Editing a minibinder against ribosomal protein uS5

The target was small ribosomal subunit protein uS5 from Pelodictyon phaeoclathratiforme.

Target sequence: MAKTSAKNIRPGELNLKEKLVHINRTAKVVKGGKRFGFNAIVVVGDKEGHVGYGLGKANEVQDAIAKGIEDGKKNVIKVPIVKGTIPHQIVAKFGSAKVMMKPATPGTGLIAGGAVRAVLEMAGIHDILTKSLGSSNPHNVVKAAIKGLQSISDAYDVGERRSKSLKEVFES

Starting binder: MSFELEKYPGSIKEIIAAVKFAEEIAKEEGLPEMSNEEFHKILKEFLKNKGYYKKYMKRLEKQ

A model of the two together, with the target as the first chain:
């Protein structure tokens, strides 16, 4: 499976920005009362076709966010963006989350709910139509969006290689 | 929380400060727990006024 190492993206070559998608305060009951911690969902991206997400857990909020950023930088994917949008429609699923993403013409804008919007913005997509068709859980929605964009990237790369090979055979 | 950030945008530094401020409020009031609704309300109010971040950071420097 080519989730993290398949991209071989060097973080120092990308101008990655970060966006906090969700922060959740957690509590657990221990002797002497309650203890609090934080879960953070962070999206990272360069707004030029590279996006990832990460999860962080820690007792202090800054540590949870930092862990989320580090995790996201390890999981950056490249998304094929054509004229500010994606090349074709997809319905992406993860757990109970189901996200439909449709290409849109210039000027349409980024039509998405908060978690999906963060992913698409950080990927650099300017025009797209989306609809959440299932669970609104932020973690599952972000995973679904990323999975959908990865599947588009994989299919697009295969088609581009085939077109180039035909050119090399017939136009060399 | 994503909708709050879009409507009341804040940098990661500002959000960290807002969370720490909310934790201080919960501690000062002696409340054993603060609901997530109350927690998010404090975050929203803190981020809504861009001057609060500067005042909070200035206060921390004196400590």

Every structure and outcome here came from computed predictions, and no affinity was measured.

The first variant put methionine in place of the binder's Leu5, a loop residue resting on target Leu20, and isoleucine in place of Phe39, which reached from helix 2 to target Arg25 and Phe38. It scored below the parent, meaning the best design so far, here the starting one. No reliable pose emerged. Losing the aromatic ring may have hurt, but the two edits were not separated.

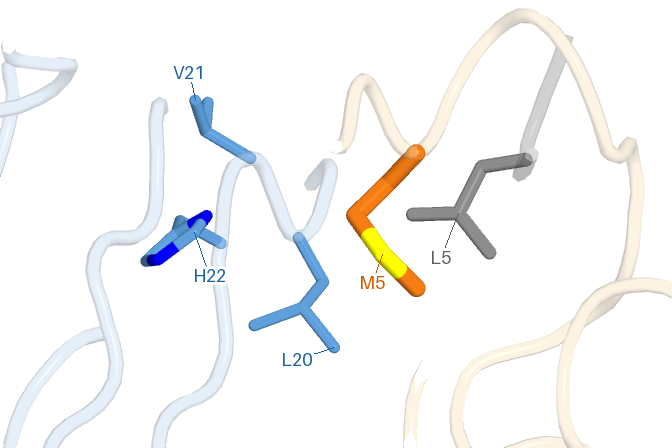
Methionine (orange) in place of Leu5 (gray), with target Leu20, Val21 and His22 (blue). Only one of the repeated predictions is pictured each time, with dashes for its possible hydrogen bonds; the description keeps to bonds found in a majority of the models.

Next came two loop edits: proline in place of Glu6, which formed a salt bridge with target Arg117, and arginine in place of Glu33, which grazed target Phe36. This variant scored below the parent and could not be placed with confidence. Proline restricts the backbone and may have distorted the N-terminal loop.

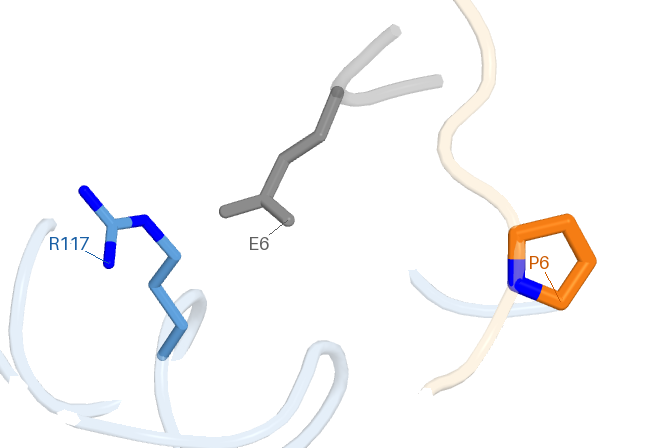
Proline in place of Glu6, overlaid on the parent's pose, with target Arg117.

Arginine in place of Glu33 was then paired with valine in place of Met1, which brushed target His22. The score was level with the parent's. The arginine lay against target Lys34 and Phe36, while the valine just reached target Asn24. Since arginine was tolerated here, proline was the likelier cause of the previous drop.

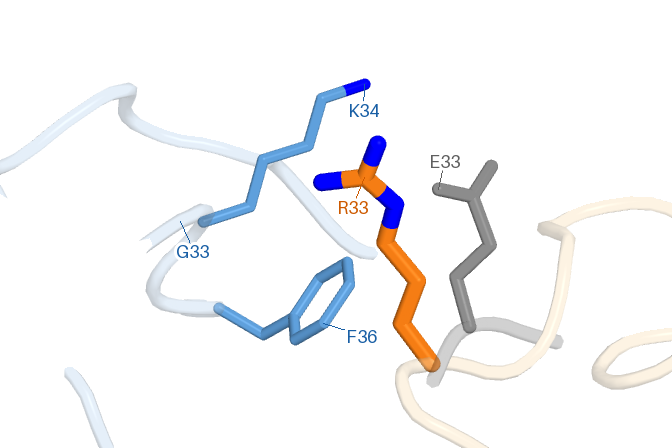
Arginine in place of Glu33, with target Gly33, Lys34 and Phe36.

Isoleucine in place of Leu5 and methionine in place of Glu6 altered the contacts with target Leu20 and Arg117. The variant scored about even with the parent. In a shifted pose, the isoleucine met target Leu20, Val21 and His22, and the methionine met target Gly114. Broader packing may have offset the lost salt bridge.

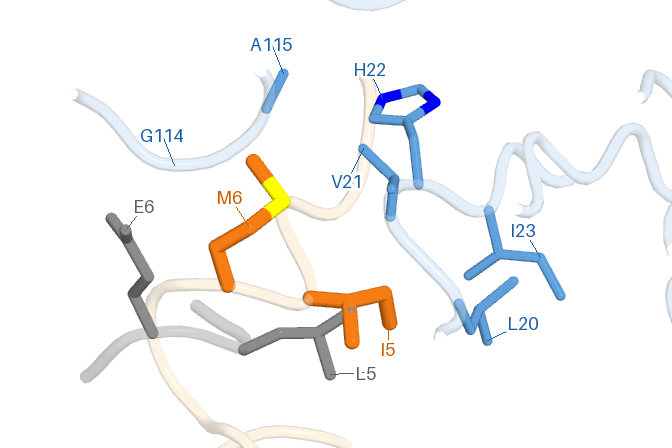
Isoleucine and methionine in place of Leu5 and Glu6, the parent overlaid on the new pose, with target Leu20, Val21, His22 and Gly114.

Another variant had asparagine in place of Ile12, which sat in helix 1 against target Ile65, and tryptophan in place of Ser35, a loop residue skimming target Arg25. Its score fell below the parent's, with no dependable pose. A polar amide probably suited that hydrophobic spot poorly, though the bulky tryptophan could also have interfered.

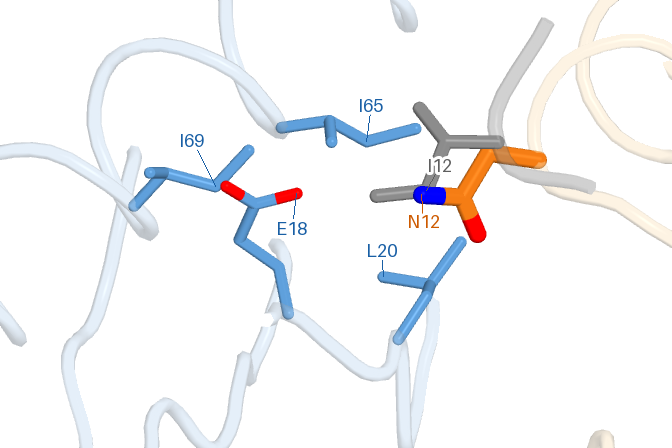
Asparagine in place of Ile12, with target Leu20, Ile65 and Ile69.

Within helix 1, methionine went in place of Ile15, which touched target Leu20, and aspartate in place of Glu23, which touched target Phe38. The score hardly moved. Both contacts survived, the aspartate formed a salt bridge with target Arg25, and packing grew elsewhere. However, binder Met34 lost its backbone hydrogen bond to that arginine, perhaps cancelling the gains.

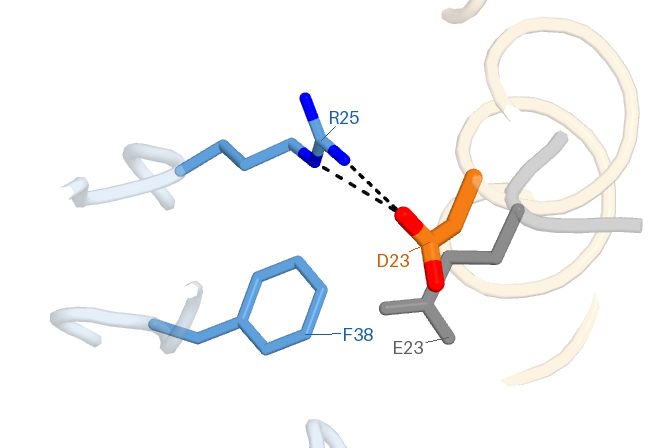
Aspartate in place of Glu23, with target Arg25 and Phe38.

At the N-terminus came aspartate in place of Met1, lightly touching target His22, and leucine in place of Ser2, which had no steady partner. This scored on a par with the parent. The leucine settled against target His22 and Pro138 while the aspartate made no lasting contact, so added packing evidently did not guarantee a gain.

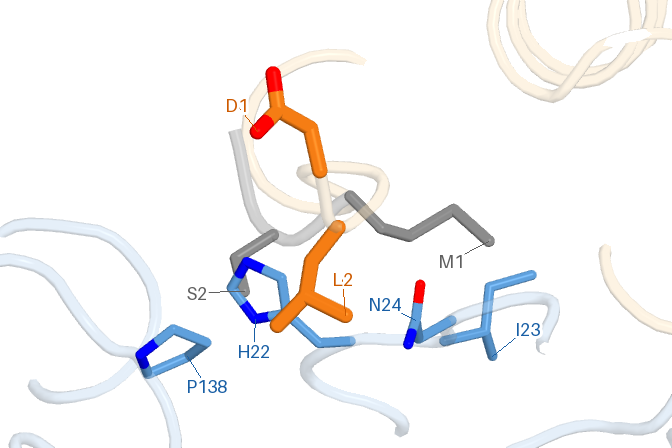
Aspartate and leucine in place of Met1 and Ser2, the parent overlaid on the new pose, with target His22 and Pro138.

Phenylalanine in place of Ile12, the partner of target Ile65, came with valine in place of Pro32, a loop residue grazing target Phe36. Variant and parent scored alike. The ring spread across target Glu18, Leu20, Ile65 and Ile69, while the valine stayed peripheral. The patch seemed to accept a larger hydrophobic group without rewarding it.

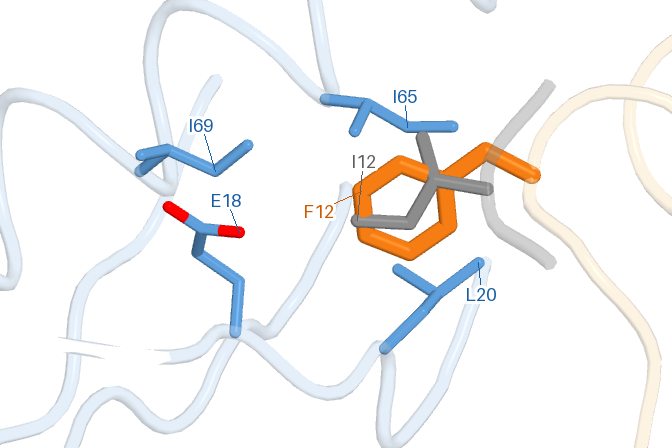
Phenylalanine in place of Ile12, with target Glu18, Leu20, Ile65 and Ile69.

Then tryptophan went in place of Glu6, the partner of target Arg117, and threonine in place of Ile16, which lay in helix 1 against target Val61, Gln62 and Ile65. The score was essentially unchanged. The tryptophan covered target Gly113 and Gly114, and the threonine no longer reached target Ile65. New contacts, including a salt bridge from binder Glu23 to target Arg25, may have compensated.

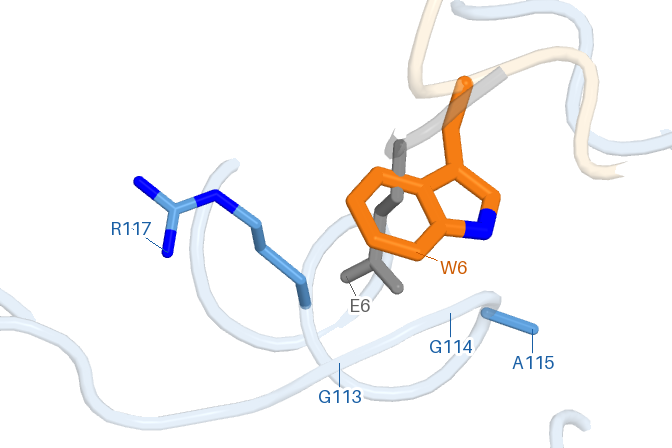
Tryptophan in place of Glu6, the parent overlaid on the new pose, with target Gly113, Gly114 and Arg117.

Serine in place of Leu5, which rested on target Leu20, accompanied tyrosine in place of Lys20, a helix 1 residue hydrogen-bonded to target Gln62. The variant scored level, leaving the starting design as the parent. The pose shifted, with the serine disengaged and the tyrosine on target Val61. Binder Tyr8 reached target His22 and Ile23, possibly making up the difference.

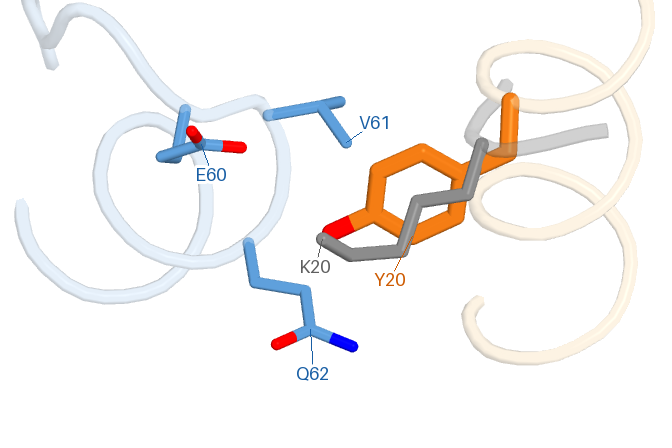
Tyrosine in place of Lys20, with target Glu60, Val61 and Gln62.

The next variant carried glutamine in place of Met1 and, in helix 2, phenylalanine in place of His40. The old residues only brushed target His22 and Ile23, respectively. It scored above the parent and took over that role. The phenylalanine lay across target Ile23, Asn24 and Arg25, and binder Phe3 gained a backbone-to-backbone hydrogen bond with target Ile23. Since the glutamine made little contact, packing by the more hydrophobic ring seemed the likelier cause, though it was not tested alone.

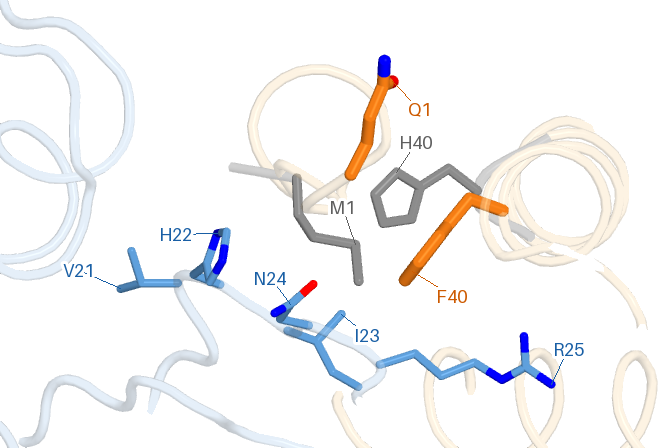
Phenylalanine and glutamine in place of His40 and Met1, with target Val21 through Arg25.

On this parent, valine went in place of Leu5, now touching target Leu20 and Val21, and aspartate in place of Glu33, which skimmed target Gly33, Lys34 and Phe36. The score rose above the parent's, and both edits were kept. The valine retained its packing and formed a backbone-to-backbone hydrogen bond with target Val21, while the aspartate met target Lys34. Binder Ser2 and Glu6 also gained polar contacts. Valine favors extended backbones and may have helped the loop pair with the target's strand, although the similarly branched isoleucine had brought no gain in another setting.

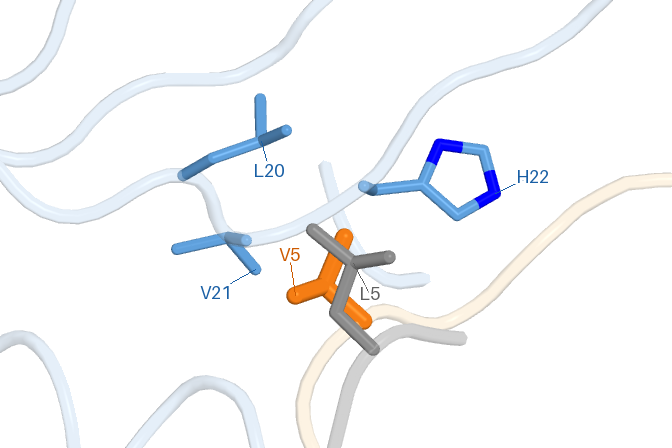
Valine in place of Leu5, with target Leu20, Val21 and His22.

Aspartate in place of Glu4, a loop residue grazing target Val21, His22 and Pro138, was combined with tyrosine in place of Phe39, which leaned on target Arg25 and Phe38. This scored far below the parent, with no convincing pose. The added hydroxyl may have fitted poorly in a snug site. Both replacements of Phe39 accompanied a drop, though neither was made alone.

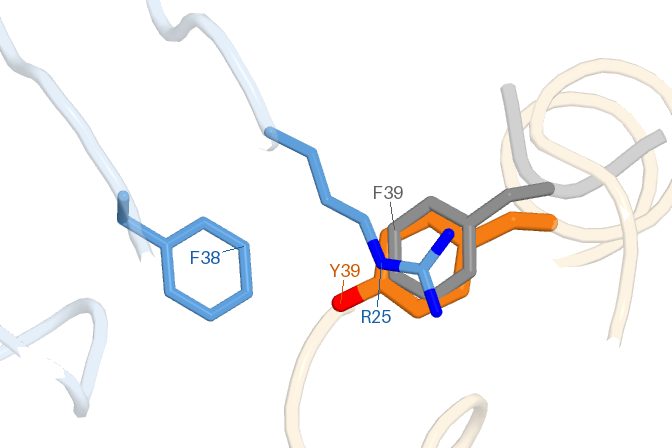
Tyrosine in place of Phe39, with target Arg25 and Phe38.

Next, aspartate went in place of Glu6, now salt-bridged to target Lys19 and touching target Gly114, and asparagine in place of Ile16, against target Val61, Gln62 and Ile65. The variant scored below the parent. Of those contacts, the aspartate kept only the glycine and the asparagine only the glutamine, and binder Lys20 lost its hydrogen bond. Reduced hydrophobic packing plausibly contributed, since the tolerated threonine at position 16 had still reached target Val61.

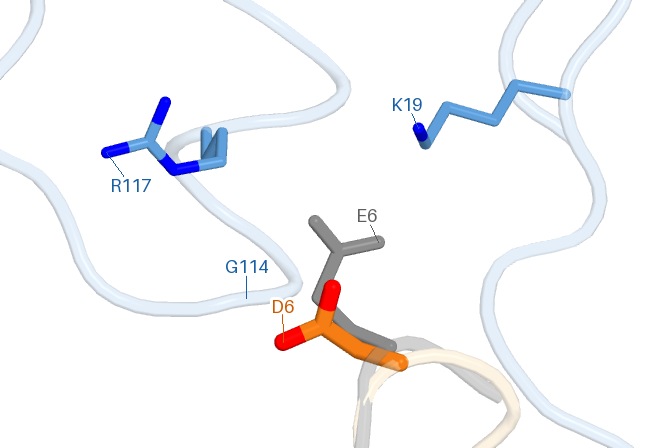
Aspartate in place of Glu6, with target Lys19, Gly114 and Arg117.

Phenylalanine in place of Ile12, now against target Leu20 and Ile65, returned alongside tryptophan in place of Glu23, which sat near the similarly charged target Glu60. The score landed far below the parent's, and the pose was uncertain. Phenylalanine had been tolerated earlier, so suspicion fell on the tryptophan's bulk, although the parent had changed too.

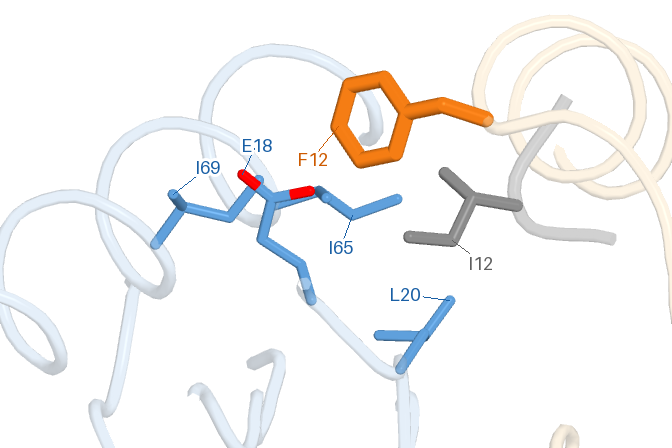
Phenylalanine in place of Ile12, with target Leu20, Ile65 and Ile69.

Glycine then went in place of Ser2, which hydrogen-bonded to target His22 and touched target Asn24, and threonine in place of Glu6, the partner of target Lys19 and Gly114. Scoring above the parent, this variant replaced it. The threonine nestled against target Val21 and Gly114, and the glycine made only light contact. Binder Gln1 gained a backbone hydrogen bond to target His22, and binder Glu23 no longer sat near target Glu60. Glycine's flexibility and threonine's preference for strands may have helped the loop settle.

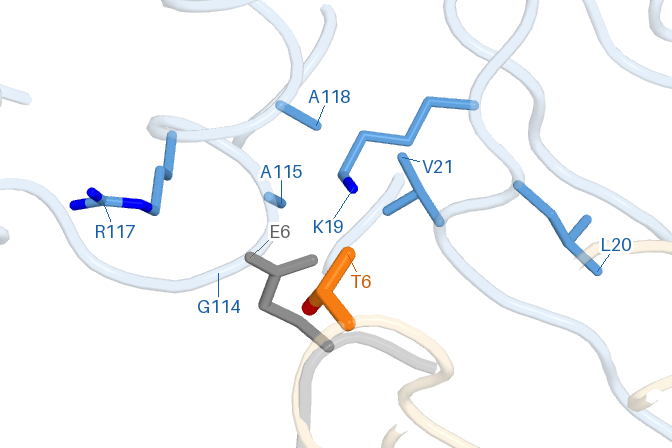
Threonine in place of Glu6, with target Lys19, Val21 and Gly114.

Serine in place of Gly2, which brushed target His22 through Asn24, came with glutamate in place of Asn36, a helix 2 residue hydrogen-bonded to both the backbone and side chain of target Arg25. The variant scored far below the parent. The serine regained its contacts and the glutamate formed a salt bridge with that arginine, but the asparagine's hydrogen bonds were gone. Binder Gln1, Asp33 and Phe40 lost contacts, and binder Glu23 again approached target Glu60. Charge pairing may have been a poor substitute for precise hydrogen bonds, though losing the glycine could also have mattered.

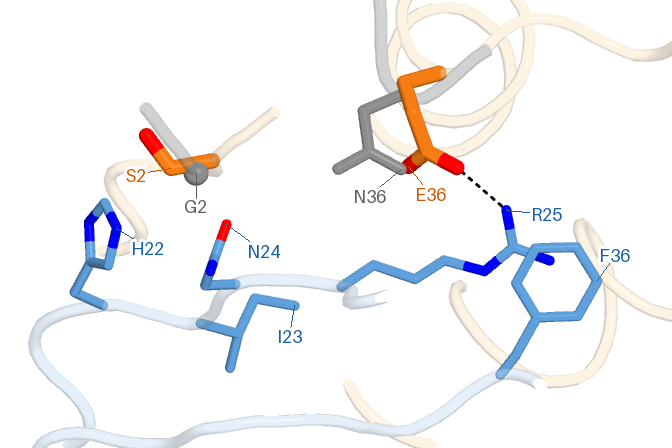
Serine and glutamate in place of Gly2 and Asn36, with target His22, Asn24 and Arg25.

The best design therefore carried Gln1, Gly2, Val5, Thr6, Asp33 and Phe40. It scored far above the start, with a confidently predicted interface.

Final binder: QGFEVTKYPGSIKEIIAAVKFAEEIAKEEGLPDMSNEEFFKILKEFLKNKGYYKKYMKRLEKQ

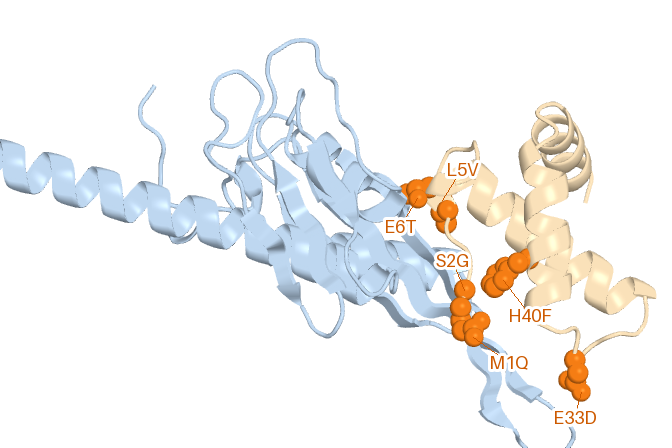
The final complex, with the target pale blue, the binder pale orange and side chains differing from the start as orange spheres.

Taken together, the predictions favored an N-terminal loop paired with the target's strand, through backbone hydrogen bonds from binder Phe3 and Val5 to target Ile23 and Val21. The best loop had glycine at position 2 and compact, branched side chains at 5 and 6, and needed no salt bridge at 6. Along helix 1, they favored hydrophobic Ile12, Ile15, Ile16 and Val19 over the target's Leu20, Phe38, Val61 and Ile65, with binder Lys20 reaching target Glu60 and Gln62. Around target Asn24, Arg25 and Phe38, they favored a hydrogen-bonding asparagine at binder position 36 and phenylalanines at 39 and 40.

Because edits came in pairs, the cautions remained inferences: avoid proline at binder position 6, asparagine at 12 or 16, tryptophan at 23, glutamate at 36, and isoleucine or tyrosine at 39.